# Shaping a minibinder against ribosomal protein uS4

The starting design is a 65-residue minibinder whose two helices, joined by an acidic loop, lie against small ribosomal subunit protein uS4 from Candidatus Heimdallarchaeota archaeon LC_3. All structures and outcomes described here are computed predictions, not laboratory measurements.

Target sequence: MGSAKKVRKKFIGPRHPFNLERFTQEQQLMGVYGLRNKRELYRAKTKLRRFRQRARALLGMDESVIQRIREQNFVIDKLVKIGVLKETQKNLDTVLSLTVENFLERRLQTQVHKKGLTATIYAARNLITHGHIAIKGRRTTIPSYHLSLGEEDFITYAPNSVYRDDEHPLRKELLNLMGNKTLEEPKEEQQ

Starting design: QDIAEEIAMLEKFIAHLRQDIADVEEVKEELGDDDDDLEKEIFELRNQIDYLKRQLARLREEQSQ

Predicted starting complex, target first:
């Protein structure tokens, strides 16, 4: 078989093209970040790929070229502003080290869960879509909203949300505090 | 080792990959350009489906014996 120039097909053919490891890793990312579908994952992957491609192109230019220096600073400053790079990571080599997780961490859904406003990432998604989450007092209903650097500090329950009342049964249920006696390991049985 | 379990697993993978293709196509349409990397992703997903279909056909033939 095969044209001699299709050696690449032989690499695909003998080592079945189904990449179970990649499939499994993507399903795990979907679960960790509470993504509804792969579209949300592919959007983040496309953002990452475009920044990585730009960084590779700039690294291939002479470091002394003024245009490279200007474009490098633009890319890096953008990534810091959107919270994907840290202030201590301002170089092109670090851009090549970015992962899709760095972008997924900036989702409002992710930060609502990490800040402890909900017990699960899925509850975070539901709370956002039902209008119970606000940023700087303004209600935000988009789970995939990309938080700029510092915005995560202003995430709260929305002004008219029942969840603002920490004594309300719904708030306690949201945080798994109601009727759940097994959150901590019982110590009493050892007497 | 159960052929029926393997068939069900392969069918599940194929269904997931078909949905993945639909998802990538939607993202490509949303972005408004022909992104070579997204086209490559669709091509790779289709190749994976074709491979799994061949394995599925072999298992179904084996089961009918």
């Amino acid at each position: 078989m095969g044209s001699a120039k299709k050696v690449r097909k032989k690499f695909i053919g003998p080592r079945h093209p189904f990449n179970l490891e990649r499939f499994t890793q993507e399903q795990q990312l979907m679960g960790v970040y509470g993504l509804r579908n792969k579209r949300e994952l592919y959007r983040a992957k496309t953002k990452l790929r475009r920044f990585r491609q730009r960084a590779r192109a700039l690294l291939g230019m002479d470091e002394s070229v003024i245009q490279r220096i200007r474009e490098q600073n633009f890319v890096i400053d953008k990534l810091v502003k959107i919270g994907v790079l840290k202030e201590t990571q301002k170089n092109l080599d670090t851009v090549l080290s970015l992962t899709v997780e760095n972008f997924l961490e900036r989702r409002l859904q992710t930060q609502v869960h990490k800040k402890g406003l909900t017990a699960t990432i899925y509850a975070a998604r539901n709370l956002i879509t039902h209008g119970h989450i606000a940023i700087k007092g303004r209600r935000t209903t988009i789970p995939s909203y990309h938080l700029s650097l510092g915005e995560e500090d202003f995430i709260t329950y929305a002004p008219n949300s029942v969840y603002r009342d920490d004594e309300h049964p719904l708030r306690k249920e949201l945080l798994n505090l109601m009727g759940n006696k097994t959150l901590e390991e019982p110590k009493e049985e050892q007497q | 080792q159960d052929i029926a379990e393997e068939i069900a697993m392969l069918e599940k993978f194929i269904a997931h990959l078909r949905q993945d293709i639909a998802d990538v196509e939607e993202v490509k349409e949303e972005l408004g350009d022909d992104d070579d990397d997204l086209e490559k992703e669709i091509f790779e997903l289709r190749n994976q489906i074709d491979y799994l279909k061949r394995q599925l056909a072999r298992l179904r033939e084996e089961q009918s014996q």

At one end of the interface, binder F13, H16, L17, Y51 and L52 gather around a largely hydrophobic patch that includes target F18, L20 and F23. In the middle, binder V24 and E41 meet target Y42. Acidic side chains along the first helix, the loop and the start of the second helix pair with target K38, R39, R43, R49 and R50. Each design below adds one mutation to the running best, initially this starting sequence.

## 1. Binder position 24

With V to I at position 24, predicted affinity falls. Both side chains rest against target Y42, but binder F13 loses its contact with target L20. The extra methyl group may nudge the first helix out of place. Valine stays.

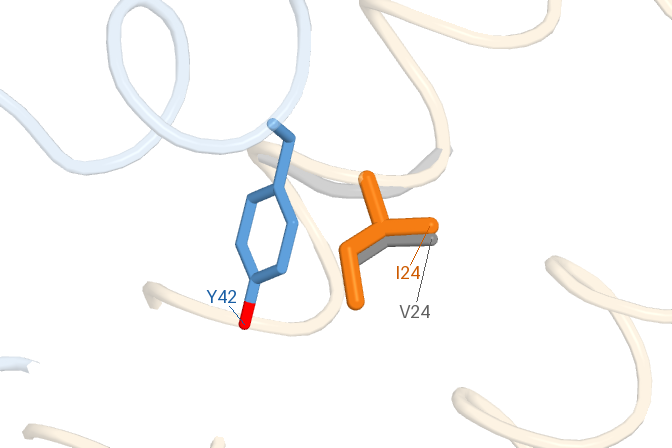
V to I at position 24 beside target Y42, with the old binder overlaid on the new pose; close-ups show old side chains in gray, new ones in orange and target residues in blue. Only one of the repeated predictions is pictured each time, with dashes for its possible hydrogen bonds; only those that persist from model to model count as bonds in the text.

## 2. Binder position 23

D to I at position 23 is predicted to impair binding severely and is discarded. The aspartate lies against target K38 and R39, hydrogen bonding to the lysine's backbone and forming a salt bridge with the arginine. Isoleucine can make neither polar interaction, which may be why the binder can no longer be placed reliably.

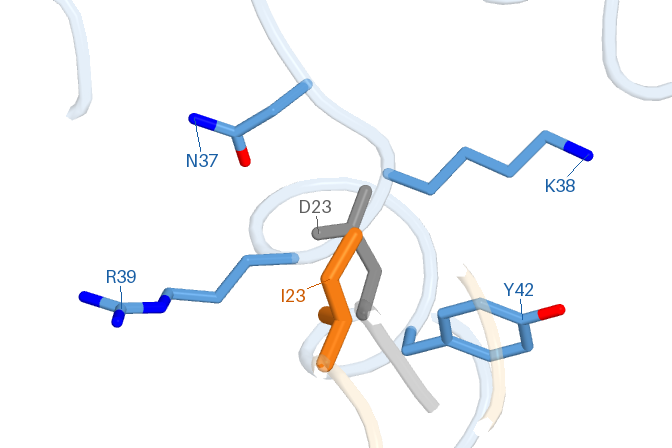
D to I at position 23, with target N37, K38, R39 and Y42.

## 3. Binder position 44

Mutating E to Y at position 44 raises predicted affinity greatly. The glutamate, on the second helix, has no stable partner, whereas tyrosine lies against target R22, and aromatic rings generally suit arginine's flat, charged group. Farther away, binder L31 gains contact with target R43, and target R50 exchanges its salbridge with binder D35 for hydrogen bonds to the backbone of binder L31 and G32. This design becomes the running best.

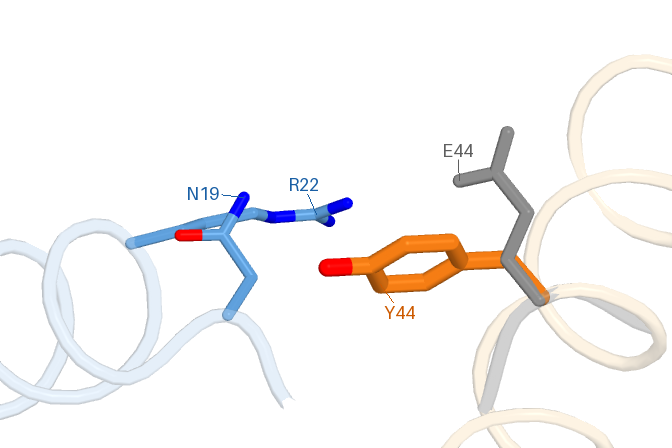
E to Y at position 44, near target N19 and R22.

## 4. Binder position 58

R to N at position 58 is predicted to be neutral. Neither residue engages the target consistently from this site late in the second helix, and arginine is retained.

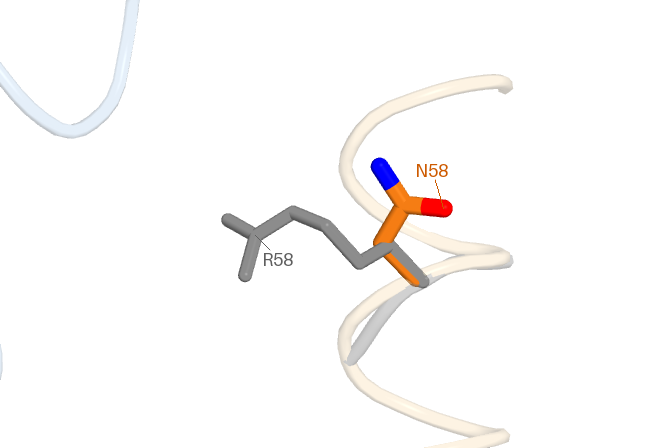
R to N at position 58, with the old binder overlaid on the new pose and no target residue near enough to draw.

## 5. Binder position 17

The design with L to D at position 17 is far less likely to bind, by the model. Leucine nestles against target F18 and F23, while the mutant has no dependable docked arrangement. Placing a charge against these rings probably costs hydration without compensation. Leucine is kept.

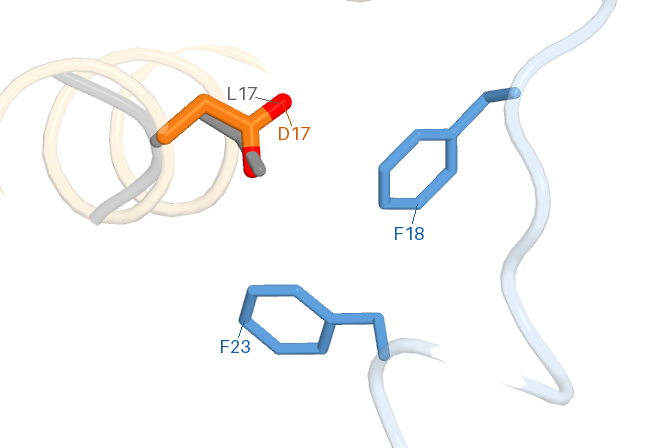
L to D at position 17, overlaid on the earlier design's pose beside target F18 and F23.

## 6. Binder position 24

Predicted affinity falls sharply with V to R at position 24, and the mutation is dropped. Valine fits against target Y42, but with arginine no convincing complex emerges. A long, positive side chain plausibly suits neither the available space nor this basic surface.

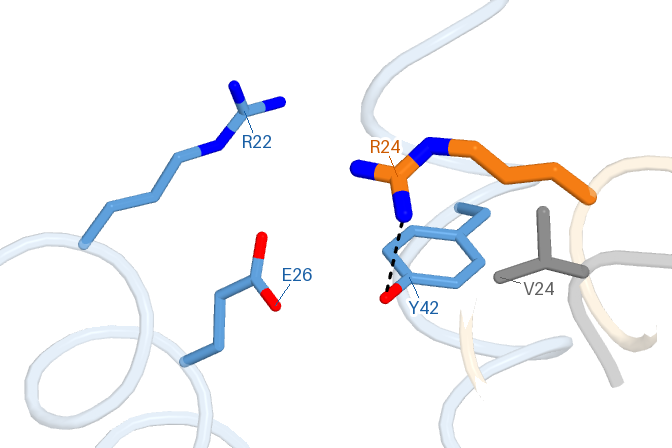
V to R at position 24, with target R22, E26 and Y42.

## 7. Binder position 50

D to A at position 50 leaves predicted affinity about the same. This second-helix site makes no lasting target contact with either residue, so its charge appears dispensable. The running best is unchanged.

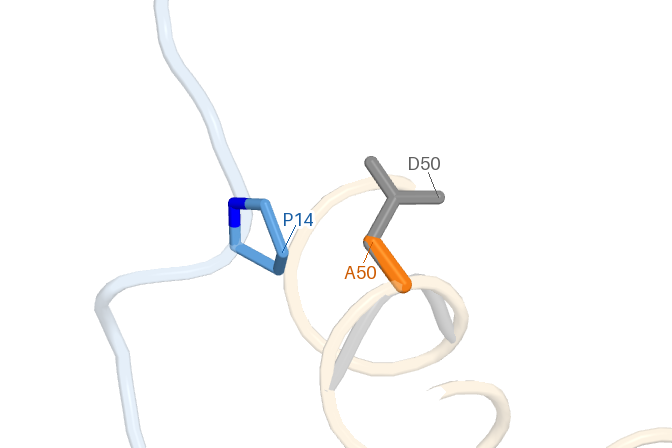
D to A at position 50 near target P14, with the old binder overlaid on the new pose.

## 8. Binder position 13

F to Y at position 13 is expected to give a binder of similar strength. Either ring contacts target F18, L20 and F23, suggesting that the hydroxyl is tolerated but adds little. Phenylalanine remains.

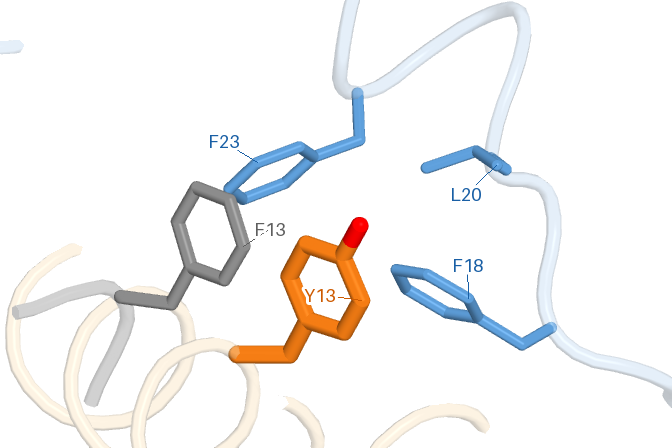
F to Y at position 13, against target F18, L20 and F23.

## 9. Binder position 19

The predicted effect of Q to T at position 19 is neutral. Although its first-helix neighbour D20 is part of the interface, neither glutamine nor threonine holds a target contact. The mutation is not carried forward.

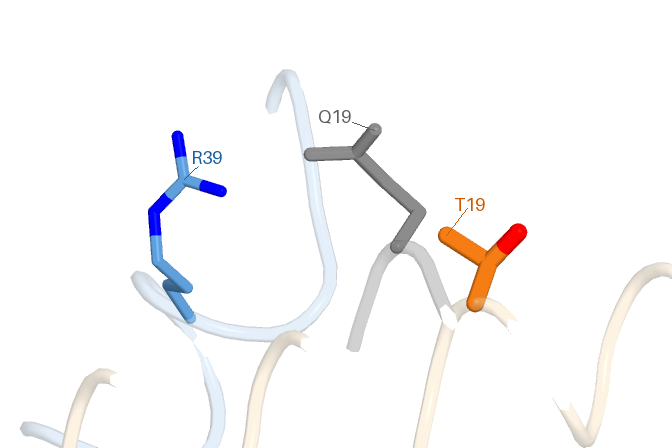
Q to T at position 19, with target R39.

## 10. Binder position 30

E to F at position 30 is predicted to be strongly deleterious. Glutamate lies along target R43 and forms a salt bridge with it, whereas phenylalanine finds no stable partner. Binder L31 also leaves that arginine, and the backbone hydrogen bonds from binder L31 and G32 to target R50 disappear, although binder D35 gains a salt bridge with target R49. The glutamate, which is kept, seems to secure this end of the first helix.

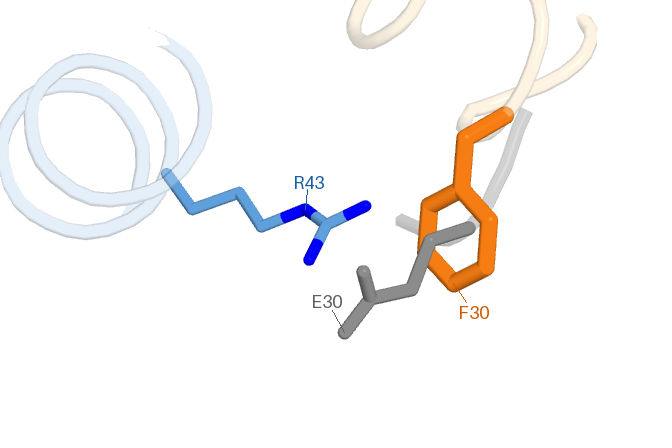
E to F at position 30, beside target R43.

## 11. Binder position 20

With Y in place of aspartate, the D to Y mutation at position 20 is expected to give a much weaker binder. Aspartate forms a salt bridge with target K38, despite sitting near the like charge of target E26. The mutant cannot be docked with confidence, perhaps because of the lost pairing or the added bulk, and is set aside.

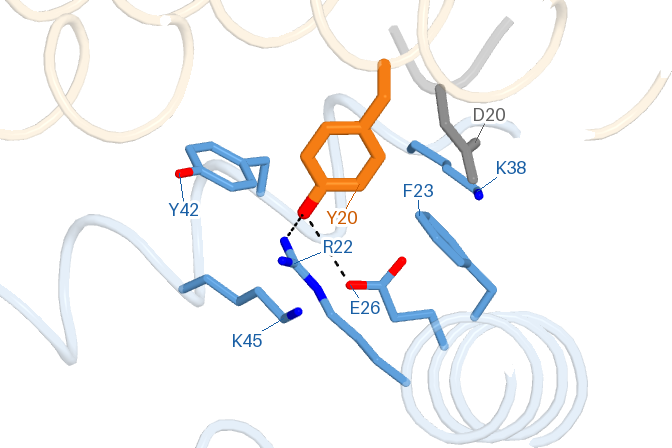
D to Y at position 20, among target R22, F23, E26, K38, Y42 and K45.

## 12. Binder position 24

V to Y at position 24 lowers predicted affinity steeply. Tyrosine keeps the contact with target Y42 and reaches target K38, but binder E30 and L31 no longer pack against target R43, and binder G32 loses its hydrogen bond to target R50. Together with the isoleucine and arginine designs, this suggests that anything larger than valine disturbs the seating of the helix. Valine again stays.

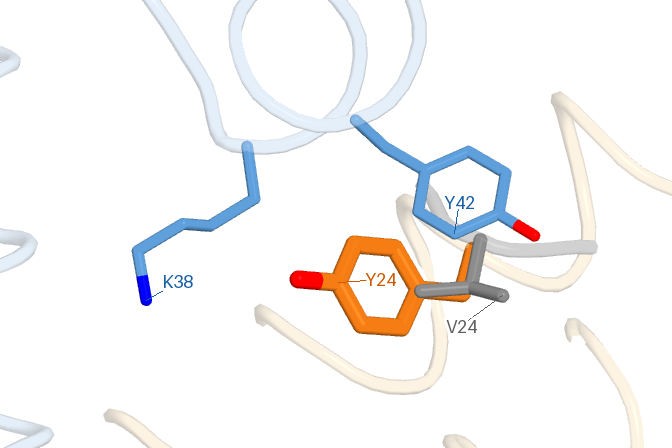
V to Y at position 24, with target K38 and Y42.

## 13. Binder position 37

D to W at position 37 is predicted to improve binding. Early in the second helix, aspartate makes a salt bridge with target R49 and a hydrogen bond with target Q53. Tryptophan instead spreads across target Y42, K45, T46 and R49, and this broader packing probably outweighs the lost polar bonds.

Elsewhere, binder D34 settles against target R50, binder D35 pairs with target R49, and binder L38 meets target Y42. Binder D20 and E41 are no longer close to the like-charged target E26, though binder G32 loses its bond to target R50. This design, which also carries Y44, becomes the running best.

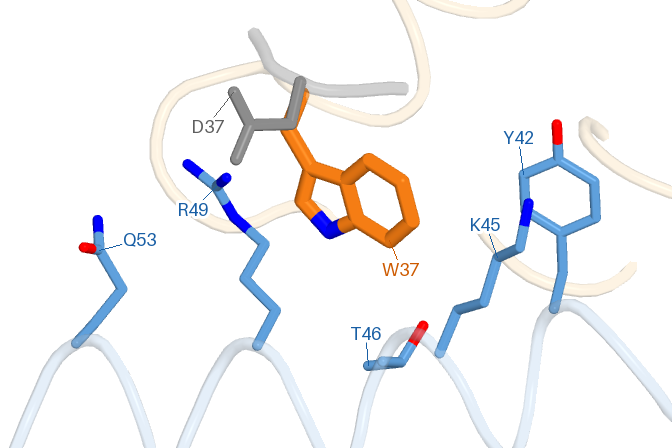
D to W at position 37, with target Y42, K45, T46, R49 and Q53.

## 14. Binder position 35

Predicted affinity holds steady with D to E at position 35. Both acids form a salt bridge with target R49 and a hydrogen bond with target Q53, so the loop apparently accommodates the extra length. Aspartate is retained.

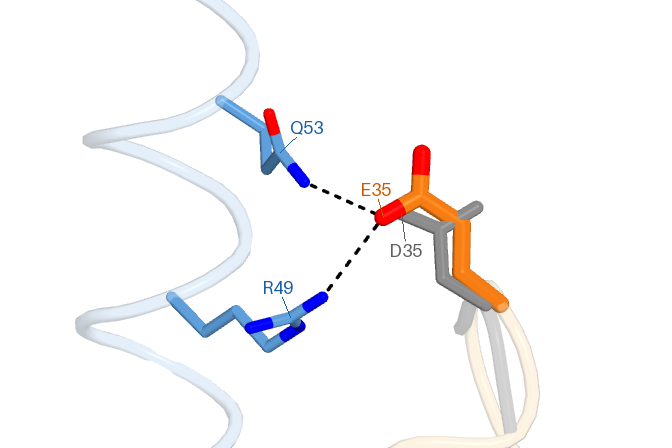
D to E at position 35 near target R49 and Q53, with the old binder overlaid on the new pose.

## 15. Binder position 20

By the model, D to P at position 20 makes binding far less likely. Proline still touches target K38 but loses the salt bridge, and binder L38 parts from target Y42. Proline may also distort the helix, though the similar result with tyrosine points to the missing charge as a shared cause. The mutation is rejected.

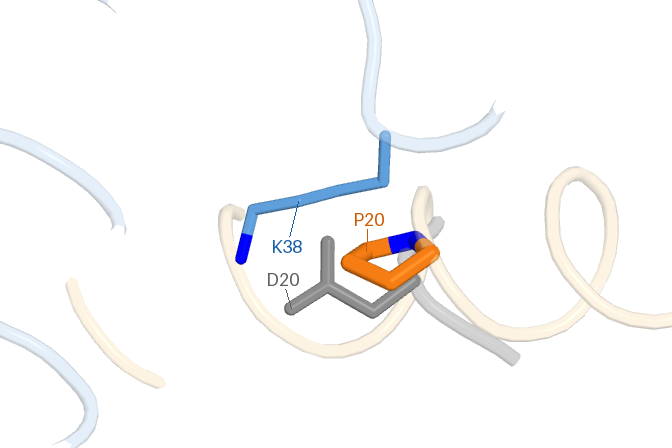
D to P at position 20, beside target K38.

## 16. Binder position 6

E to Q at position 6 has essentially no effect on predicted binding. Near the start of the first helix, glutamate only grazes target F11 and glutamine makes no persistent contact, so little seems to be at stake. The running best stands.

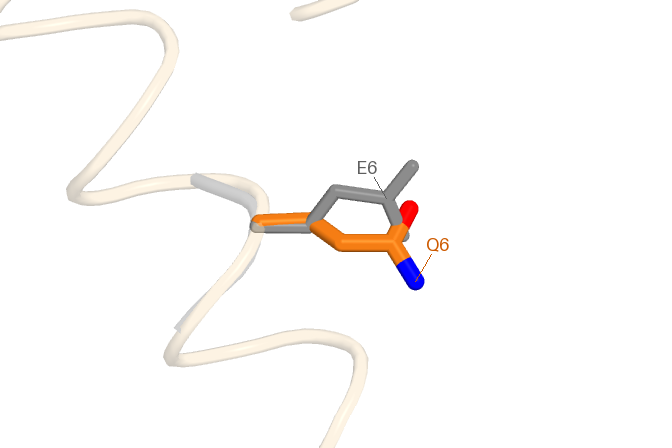
E to Q at position 6, with the old binder overlaid on the new pose and no target residue near enough to draw.

## 17. Binder position 38

L to Y at position 38 is expected to yield a weaker binder. Leucine rests on target Y42, whereas tyrosine hydrogen bonds to target T46 and the binder shifts. Binder D23 now touches target Y42, and binder D33 pairs with target R49 and R50. However, binder L31 loses its contacts with target R43 and R50, and binder D34 stops packing against the latter. The new interactions apparently do not repay the displacement, and leucine stays.

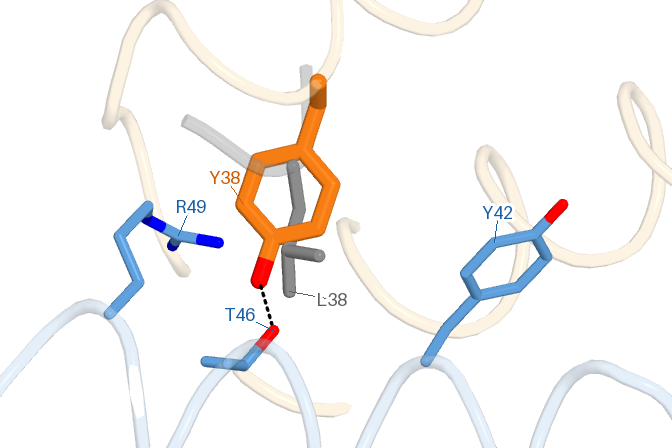
L to Y at position 38, with target Y42, T46 and R49.

## The final design and what the target favors

The best design overall combines E to Y at position 44 with D to W at position 37. It is expected to be a far stronger binder than the starting design, and its interface is modelled with confidence.

Final design: QDIAEEIAMLEKFIAHLRQDIADVEEVKEELGDDDDWLEKEIFYLRNQIDYLKRQLARLREEQSQ

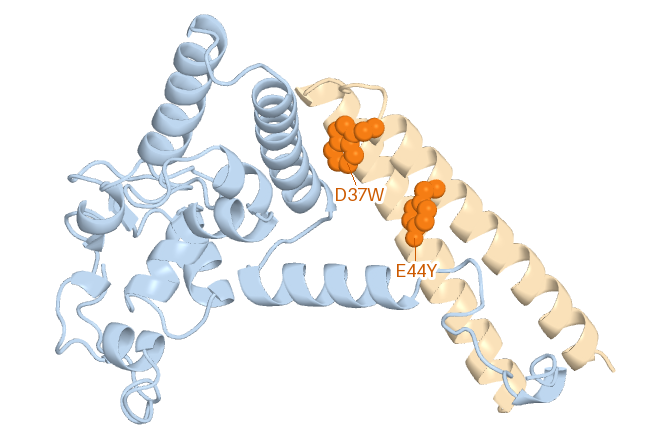
The whole final complex, with the target in pale blue, the binder in pale orange and the mutated side chains, Y44 and W37, as orange spheres.

The predictions favor a binder that covers the patch around target F18 and F23 with nonpolar or aromatic side chains: leucine at position 17 and either phenylalanine or tyrosine at 13. Binder H16, Q48, Y51 and L52 also contact this region, but are untested. Along the basic face, the predictions favor acids at binder positions 20, 23 and 30, paired with target K38, R39 and R43 respectively, while either acid serves at 35.

Around target Y42, the modelled preference is for compact valine at binder position 24 and leucine at 38, alongside the untested binder E41. Large aromatics are favored at binder position 44, against target R22, and at 37, across the helical surface from target Y42 to R49. The mutations tried at binder positions 6, 19, 50 and 58 make little predicted difference.

The changes to avoid, by the model, are placing a charge at position 17, enlarging 24 or 38, and replacing the acids at 20, 23 or 30 with hydrophobic residues or proline. Added bulk appears to help where it extends the packing while leaving these anchors in place.